# Designing a minibinder against SarZ

Target, the HTH-type transcriptional regulator SarZ: MNQRENTFSVERPEDSLGFLLWQVTNLWQREIKKALEQYGLTHSQFVLMASIHWLTIHNKEVTQILLSNHTKIDPMTTSTVLRTLQQKDLIQRQEHLTDTRAKTVGLTNEGKKIIKKAVLTVETFDIDFFSALDSKTTDFSKNLQTLLLPK

Starting design, a helical minibinder of 93 residues: MSEKEELIEMLEEIIKIARIRRADAQVTSSIYVLMMRIKEKLSYNDLEDIFEYLAYFYKDQGSKFTKEELELIKKALKLAAKFLKEFKAKANQ

A model of the two together, with the target as the first chain:
Amino acid sequence: MNQRENTFSVERPEDSLGFLLWQVTNLWQREIKKALEQYGLTHSQFVLMASIHWLTIHNKEVTQILLSNHTKIDPMTTSTVLRTLQQKDLIQRQEHLTDTRAKTVGLTNEGKKIIKKAVLTVETFDIDFFSALDSKTTDFSKNLQTLLLPK
Amino acid sequence: MSEKEELIEMLEEIIKIARIRRADAQVTSSIYVLMMRIKEKLSYNDLEDIFEYLAYFYKDQGSKFTKEELELIKKALKLAAKFLKEFKAKANQ
């Protein structure tokens, strides 16, 4: 007899919320990556640039750690991606005169030009991608926000 | 001892203090990794990140530390800033 034990607590893969989240995230990220190729941006580069823009127009002092916390990207990955963006002349860092304050981060003029176009492209895709939820989009957003709350 | 060794000793103590005070765990772990890297070789980028993470503790999480602990973080900030200025001075020569 060659019966195999079912190690999993579910009968089907689609009964696992974690696996569903993994699948949806991969589909979504694959299409966004393709959409961003025309701008020469990775998804992480886009998220950080869009976040710099958002935080700046809302009068926040933008630092590396604020960006890490805002995006949920870890601090060392955030630092690495920001250095790449600085090398591409898409962001700039401004030093403070005191020895105890973090640098502020802002978009360059070229960075602003690119991110305004890239945001429209991503927003257009997001509208299409999430349209499958139809009238349930608001409830989906609320459920995601619940999962972001600290425990 | 050298200024590099002095910075490393301060970072070791700051990491211990940050864990006791329950400061940001991801930032604390990042300082540990960068400390291990600068033990092998100083680099501008690693020192710059160390500075940014210490500044976050000092400014944004300062209420988690005692006055004496904040003075230690400030000393480490000043020493890291000194190294960064030295890197820039050599690049301009």
């Amino acid at each position: 007899m060659n019966q195999r034990e079912n190690t999993f607590s579910v009968e089907r893969p689609e009964d696992s919320l974690g696996f569903l989240l993994w699948q949806v995230t991969n589909l979504w990220q694959r299409e966004i990556k393709k959409a961003l190729e025309q701008y020469g941006l990775t998804h992480s580069q886009f998220v950080l640039m869009a976040s710099i823009h958002w935080l700046t127009i809302h009068n926040k002092e933008v630092t590396q750690i604020l960006l890490s916390n805002h995006t949920k990207i870890d601090p060392m990955t955030t630092s690495t991606v920001l250095r790449t963006l600085q090398q591409k002349d898409l962001i700039q860092r401004q030093e403070h005169l005191t020895d105890t304050r973090a640098k502020t981060v802002g978009l360059t003029n070229e960075g602003k030009k690119i991110i305004k176009k890239a945001v429209l492209t991503v927003e257009t895709f997001d509208i299409d991608f999430f349209s499958a939820l139809d009238s349930k989009t608001t409830d989906f957003s609320k459920n995601l926000q619940t999962l972001l709350l600290p425990k | 001892m050298s200024e590099k060794e002095e910075l490393i000793e301060m970072l070791e103590e700051i990491i211990k203090i940050a864990r006791i005070r329950r400061a940001d765990a991801q930032v604390t772990s990042s300082i540990y990794v960068l400390m291990m890297r600068i033990k092998e070789k100083l680099s501008y980028n690693d020192l710059e990140d160390i500075f940014e993470y210490l500044a976050y503790f000092y400014k944004d999480q300062g209420s988690k530390f005692t006055k004496e602990e904040l003075e230690l973080i400030k000393k480490a900030l000043k020493l890291a800033a000194k190294f960064l200025k030295e890197f820039k001075a050599k690049a301009n020569q």

The site on SarZ has three parts: a hydrophobic patch formed by I65, P75 and M76, a basic cluster of R83, R93 and K103, and a loop presenting E95, D99, T100, R101 and A102. Binder helix 2 rests on the patch and helix 4 lies against the loop, while helix 3 reaches all three. None of these binders has been made or assayed, so every structure and outcome is a prediction. Each design is built on the best one so far, the incumbent, and compared with it.

1. L34V+N45Y+E52A+A55W is predicted to weaken binding greatly, and the starting design remains the incumbent. The variant cannot be placed reliably on the target, leaving only the old contacts to reason from. Binder N45 hydrogen-bonds to target R83 and binder E52 to the backbone of target K103, while binder L34 and A55 rest on target M76 and A102, respectively. Losing those hydrogen bonds could be costly, as could forcing a tryptophan into an alanine's space.

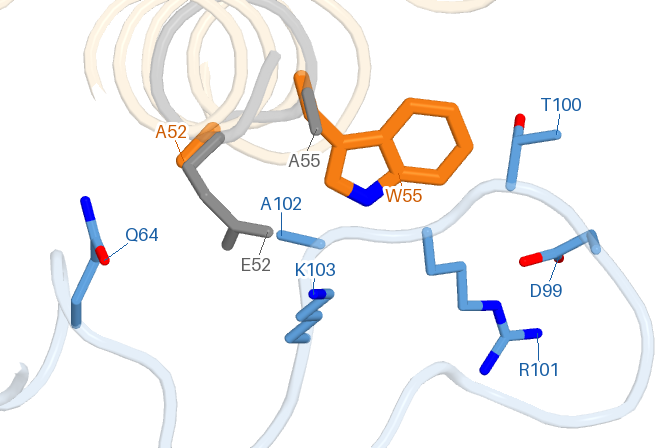
Binder E52A+A55W beside target Q64 and D99 to K103, with old side chains gray, new ones orange and target residues blue. Throughout, dashed lines are the polar contacts of just the one model drawn; the discussion ignores those that don't recur across predictions.

2. With L34Y+E48D+F51H+K59N, predicted affinity rises, and all four substitutions are carried forward. Binder Y34 still covers target M76, and the shorter D48 keeps the salt bridges to the basic cluster. Binder H51 exchanges the phenylalanine's packing on target D99 and T100 for a hydrogen bond to the D99 backbone. Binder N59 removes a positive charge near target R101 and bonds to the backbone of target T100. A better polar match to the loop is a plausible reason, though no substitution is tested alone.

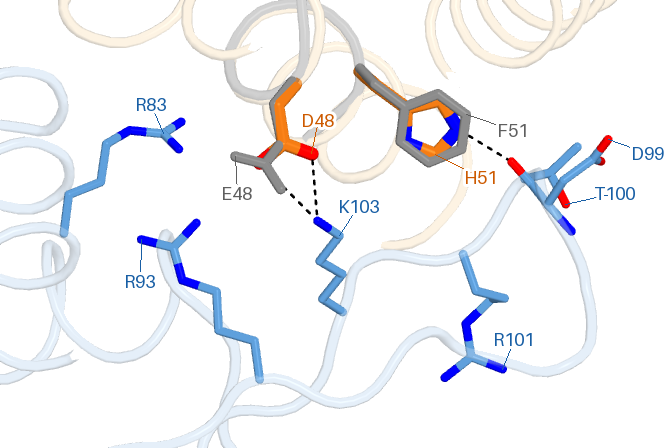
Binder E48D+F51H among target R83, R93, D99, T100 and K103.

3. Y44F leaves predicted affinity about the same and is not kept. The binder's tyrosine only grazes target E95 and K103, and phenylalanine makes no lasting contact, so the hydroxyl seems to contribute little in this background.

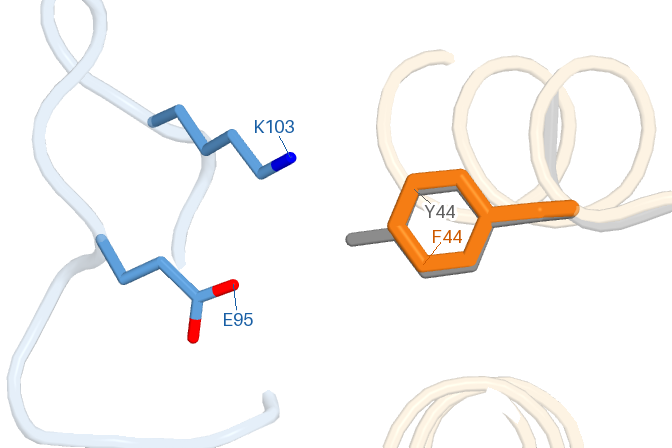
Binder Y44F near target E95 and K103.

4. S30A+M35K+E52Q+K85R is expected to help, and becomes the incumbent. Binder R85 forms a salt bridge with target D99, which K85 no longer holds steadily in design 2. Binder Q52 stays against target A102 but gives up the glutamate's contacts with target K103, which now hydrogen-bonds to binder Y44. Binder A30 sits on target M76 as the serine does, binder K74 gains contact with target T100, and neither residue at binder position 35 engages the target. Arginine's long reach may matter, but the gain belongs to the set.

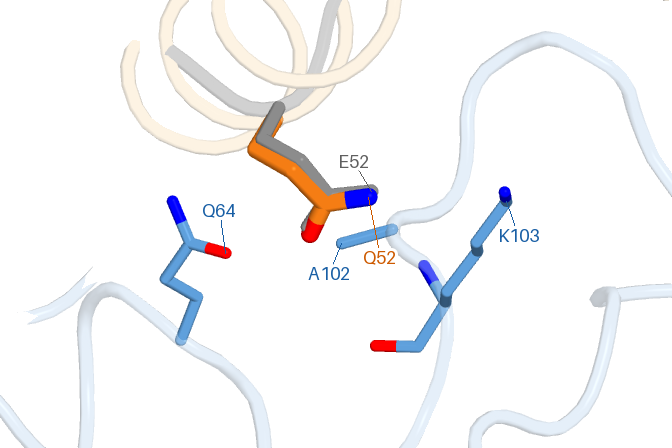
Binder E52Q with target Q64, A102 and K103.

5. Predicted affinity is essentially unchanged by D24N, so the incumbent stands. This binder loop residue only brushes target N69 in either form, and its charge appears unimportant.

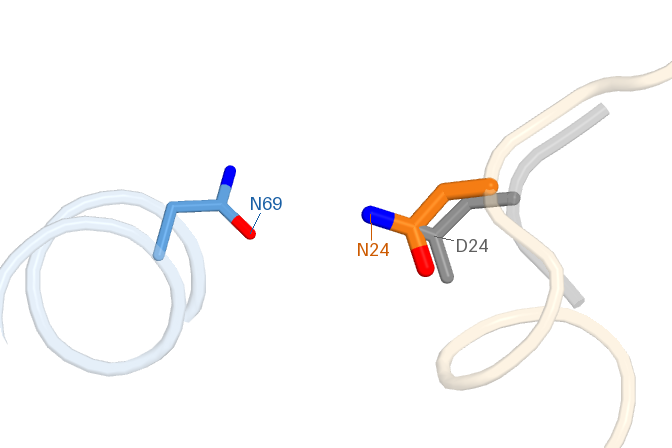
Binder D24N next to target N69.

6. Y53I is predicted to strengthen binding and is adopted. The tyrosine on binder helix 3 lies against target I65 and P75, whereas isoleucine makes only glancing contact with I65. The gain belongs to this one substitution, yet the contacts do not explain it. Perhaps a smaller hydrophobic side chain lets its neighbours settle more comfortably onto the target.

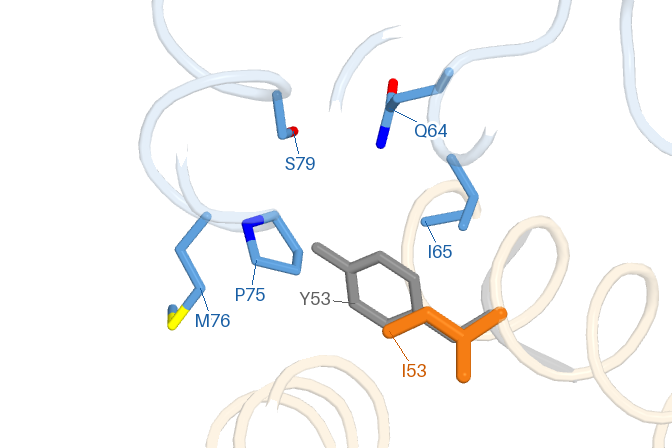
Binder Y53I with target Q64, I65, P75, M76 and S79.

7. For R37I+N45F+Q52R+K78L, predicted affinity is far lower, and design 6 stays the incumbent. No dependable bound arrangement emerges. In the incumbent, binder R37 and K78 are marginal to the interface, so suspicion falls on the other two substitutions. Phenylalanine cannot reproduce the side-chain hydrogen bond from binder N45 to target R83. Arginine in place of binder Q52, which rests on target A102, would bring positive charge toward the basic cluster.

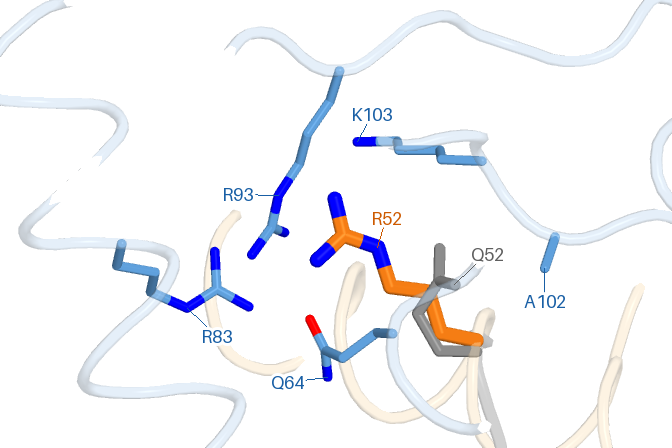
Binder Q52R overlaid on the incumbent's pose, with target Q64, R83, R93, A102 and K103.

8. Q26R+Y34F+Y58D+A81N is expected to hurt, and is dropped. It does add hydrogen bonds, from binder R26 to target S68 and N69 and from binder N81 to target D99, and binder F34 stays on target M76. However, target T100 loses the packing of binder Y58 and K74, and binder A30 shifts from target M76 to P75. Uncovering T100 may cost more than the new bonds return, since polar groups must shed water to pair up.

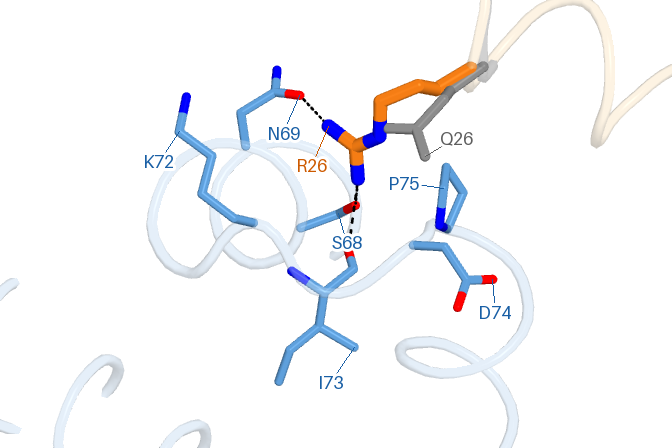
Binder Q26R near target S68, N69 and P75.

9. Predicted affinity falls steeply with A30G+Y34W+Q52N+N59L, and the incumbent holds. Binder W34 spreads over target P75 and M76, but G30 loses the alanine's contact with M76, and glycine tends to destabilize a helix. The shorter binder N52 only skims target A102 and its surroundings. Binder L59 leans on target R101 but forfeits the hydrogen bond to the T100 backbone. Any of these losses could contribute.

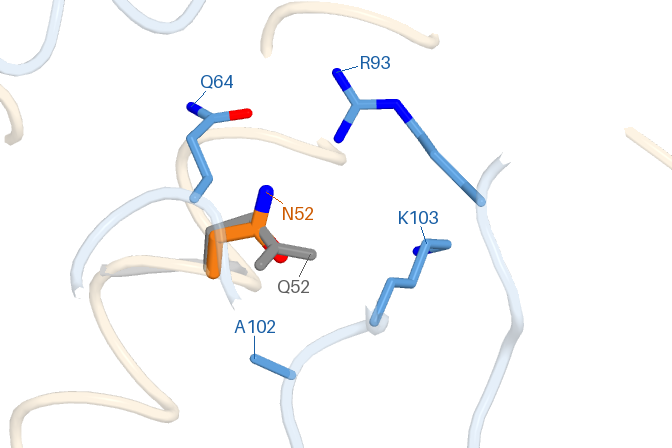
Binder Q52N with target Q64, R93, A102 and K103.

10. Y34I+Q52M+R85A+K88R is predicted to weaken binding markedly and is set aside. Binder A85 cannot form the salt bridge to target D99, and binder M52 moves from target A102 to Q64. Binder I34 and R88 preserve the contacts with target M76 and E95, with R88 also reaching target L97. The disturbance seems to spread beyond the substituted positions, as binder V33, Y44 and D49 let go of target M76, K103 and Q64, respectively.

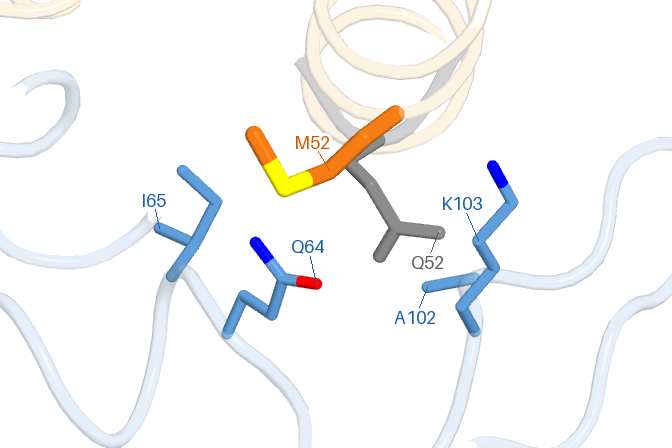
Binder Q52M with target Q64, I65, A102 and K103.

11. D24G+Y44D+D48I+H51Y gives a much lower predicted affinity, so nothing is retained. Isoleucine at binder position 48 abolishes the salt bridges to target R83, R93 and K103, a likely source of harm. Binder D44 also loses the tyrosine's hydrogen bond to target K103, and binder A81 and R85 disengage from target D99. New hydrogen bonds from binder Y51 and Q52 to the target backbone at R101 and K103 apparently cannot compensate.

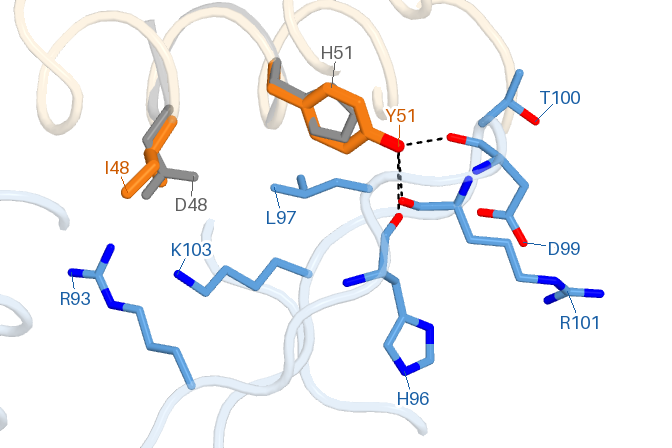
Binder D48I+H51Y beside target R93, D99, R101 and K103.

12. N45I+A55E+L77V+A81D is expected to hurt badly, leaving the incumbent in place. The modelled complex is too uncertain for new contacts to be read. In the incumbent, binder A55, L77 and A81 fit against the target loop, so two charged replacements and a shorter hydrophobic one could spoil that fit, especially with binder D81 facing target D99. Binder I45 also lacks the amide that bonds to target R83.

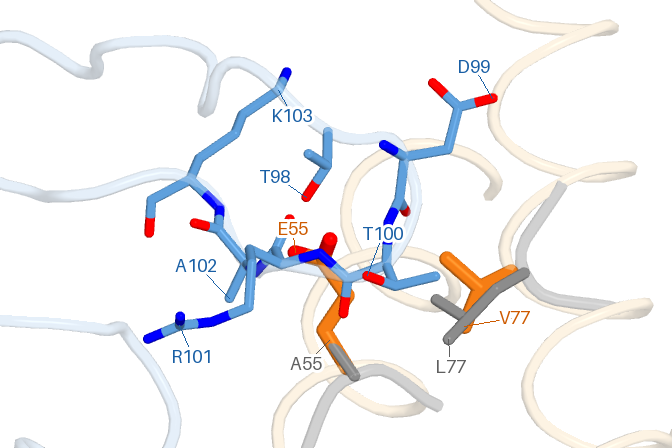
Binder A55E+L77V overlaid on the incumbent's pose, with target T98 to K103.

13. Predicted affinity falls with Y34M+N45E+D48F+Y56F, which is not carried forward. Binder F48 lies against target R93 and K103 but cannot pair with their charges, while binder E45 trades the hydrogen bonds to target R83 for a salt bridge. Binder M34 has little hold on target M76. Binder F56 keeps target I65 but has no hydroxyl for target N69, and the links from binder Y44 and K88 to target K103 and E95 also disappear. The net loss of polar pairing is a reasonable explanation.

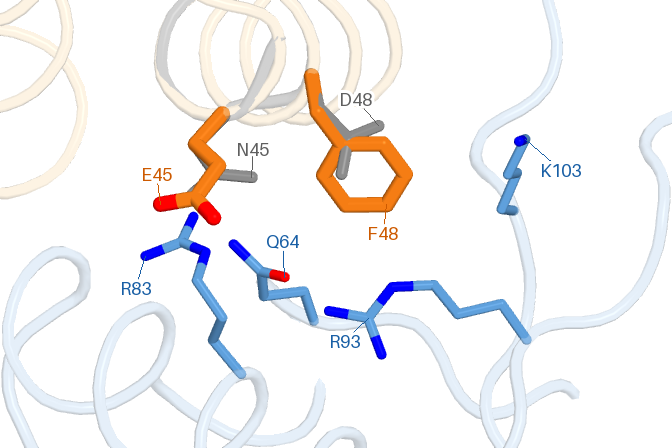
Binder N45E+D48F with target Q64, R83, R93 and K103.

14. E3D makes no appreciable difference to predicted affinity, and the glutamate stays. The position lies on binder helix 1, where neither side chain engages the target.

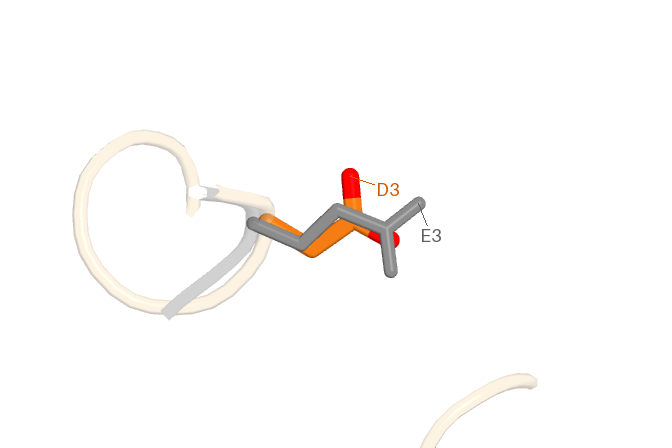
Binder E3D, with no target residue close enough to be drawn.

15. With V27A+R37Q+N45D+Q52M, predicted affinity is far lower, and the incumbent is unchanged. The contacts account poorly for so large a drop. Binder positions 27 and 37 remain peripheral, and binder D45 keeps the backbone hydrogen bond and packing with target R83 while forming a salt bridge to it. Binder M52 leaves target A102 for Q64 and I65, much as in design 10, which casts suspicion on methionine without isolating it.

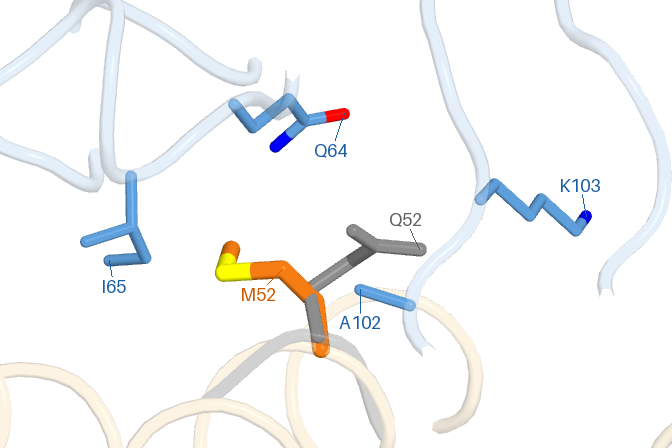
Binder Q52M among target Q64, I65, A102 and K103.

16. H51W is predicted to weaken binding, so histidine is retained. The binder's tryptophan preserves the hydrogen bond to the target D99 backbone and adds packing on D99, R101 and A102, but binder Q52 loses its own contact with A102. The larger ring probably gains its surface by crowding a neighbour.

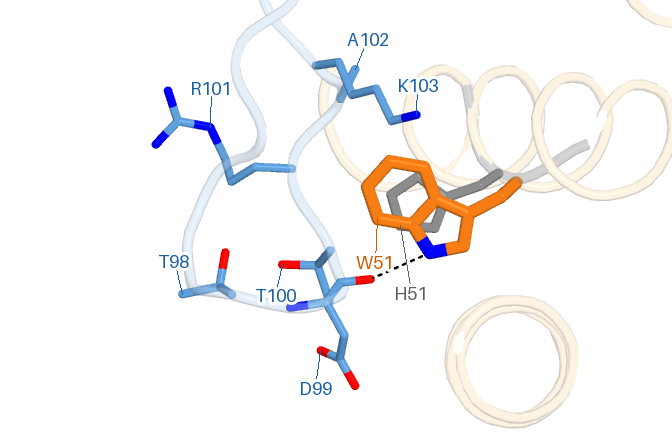
Binder H51W against target T98 to K103.

The best design overall is design 6, which carries S30A+L34Y+M35K+E48D+F51H+E52Q+Y53I+K59N+K85R. Its predicted affinity is far higher than that of the start, and its interface is modelled with confidence.

Final sequence: MSEKEELIEMLEEIIKIARIRRADAQVTSAIYVYKMRIKEKLSYNDLDDIHQILAYFYNDQGSKFTKEELELIKKALKLAAKFLREFKAKANQ

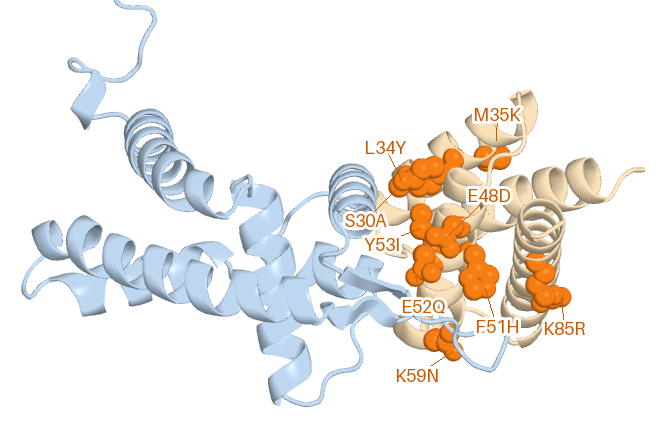
The whole final complex, with the target pale blue, the binder pale orange and side chains that differ from the start as orange spheres.

## What SarZ wants from a binder

At the target's basic cluster, the predictions favor acidic and hydrogen-bonding side chains on helix 3. Binder D48 pairs with target R83, R93 and K103, supported by binder D49 and N45 at R83. Every design that replaces binder N45 or makes position 48 hydrophobic has lower predicted affinity, although each carries other substitutions too.

Along the target loop, the predictions favor modestly sized polar groups that bond to its backbone, as binder H51 and N59 do. Binder Q52, A55, Y58, L77 and A81 supply the packing, and binder R85 and K88 complement target D99 and E95. Tryptophan at binder position 51 is disfavored on its own. With less certainty, so are larger or charged replacements for the two alanines, and alanine, arginine, asparagine or methionine at position 52.

On the hydrophobic patch, the favored arrangement puts binder A30, V33 and Y34 over target M76, binder Q26 on target P75, and binder Y56 on target I65 with a hydrogen bond to N69. Isoleucine is preferred to tyrosine at binder position 53, even though it touches less. Across the site, the predictions favor preserving the charge pairs and backbone hydrogen bonds, and extra bulk or contact does not by itself raise predicted affinity.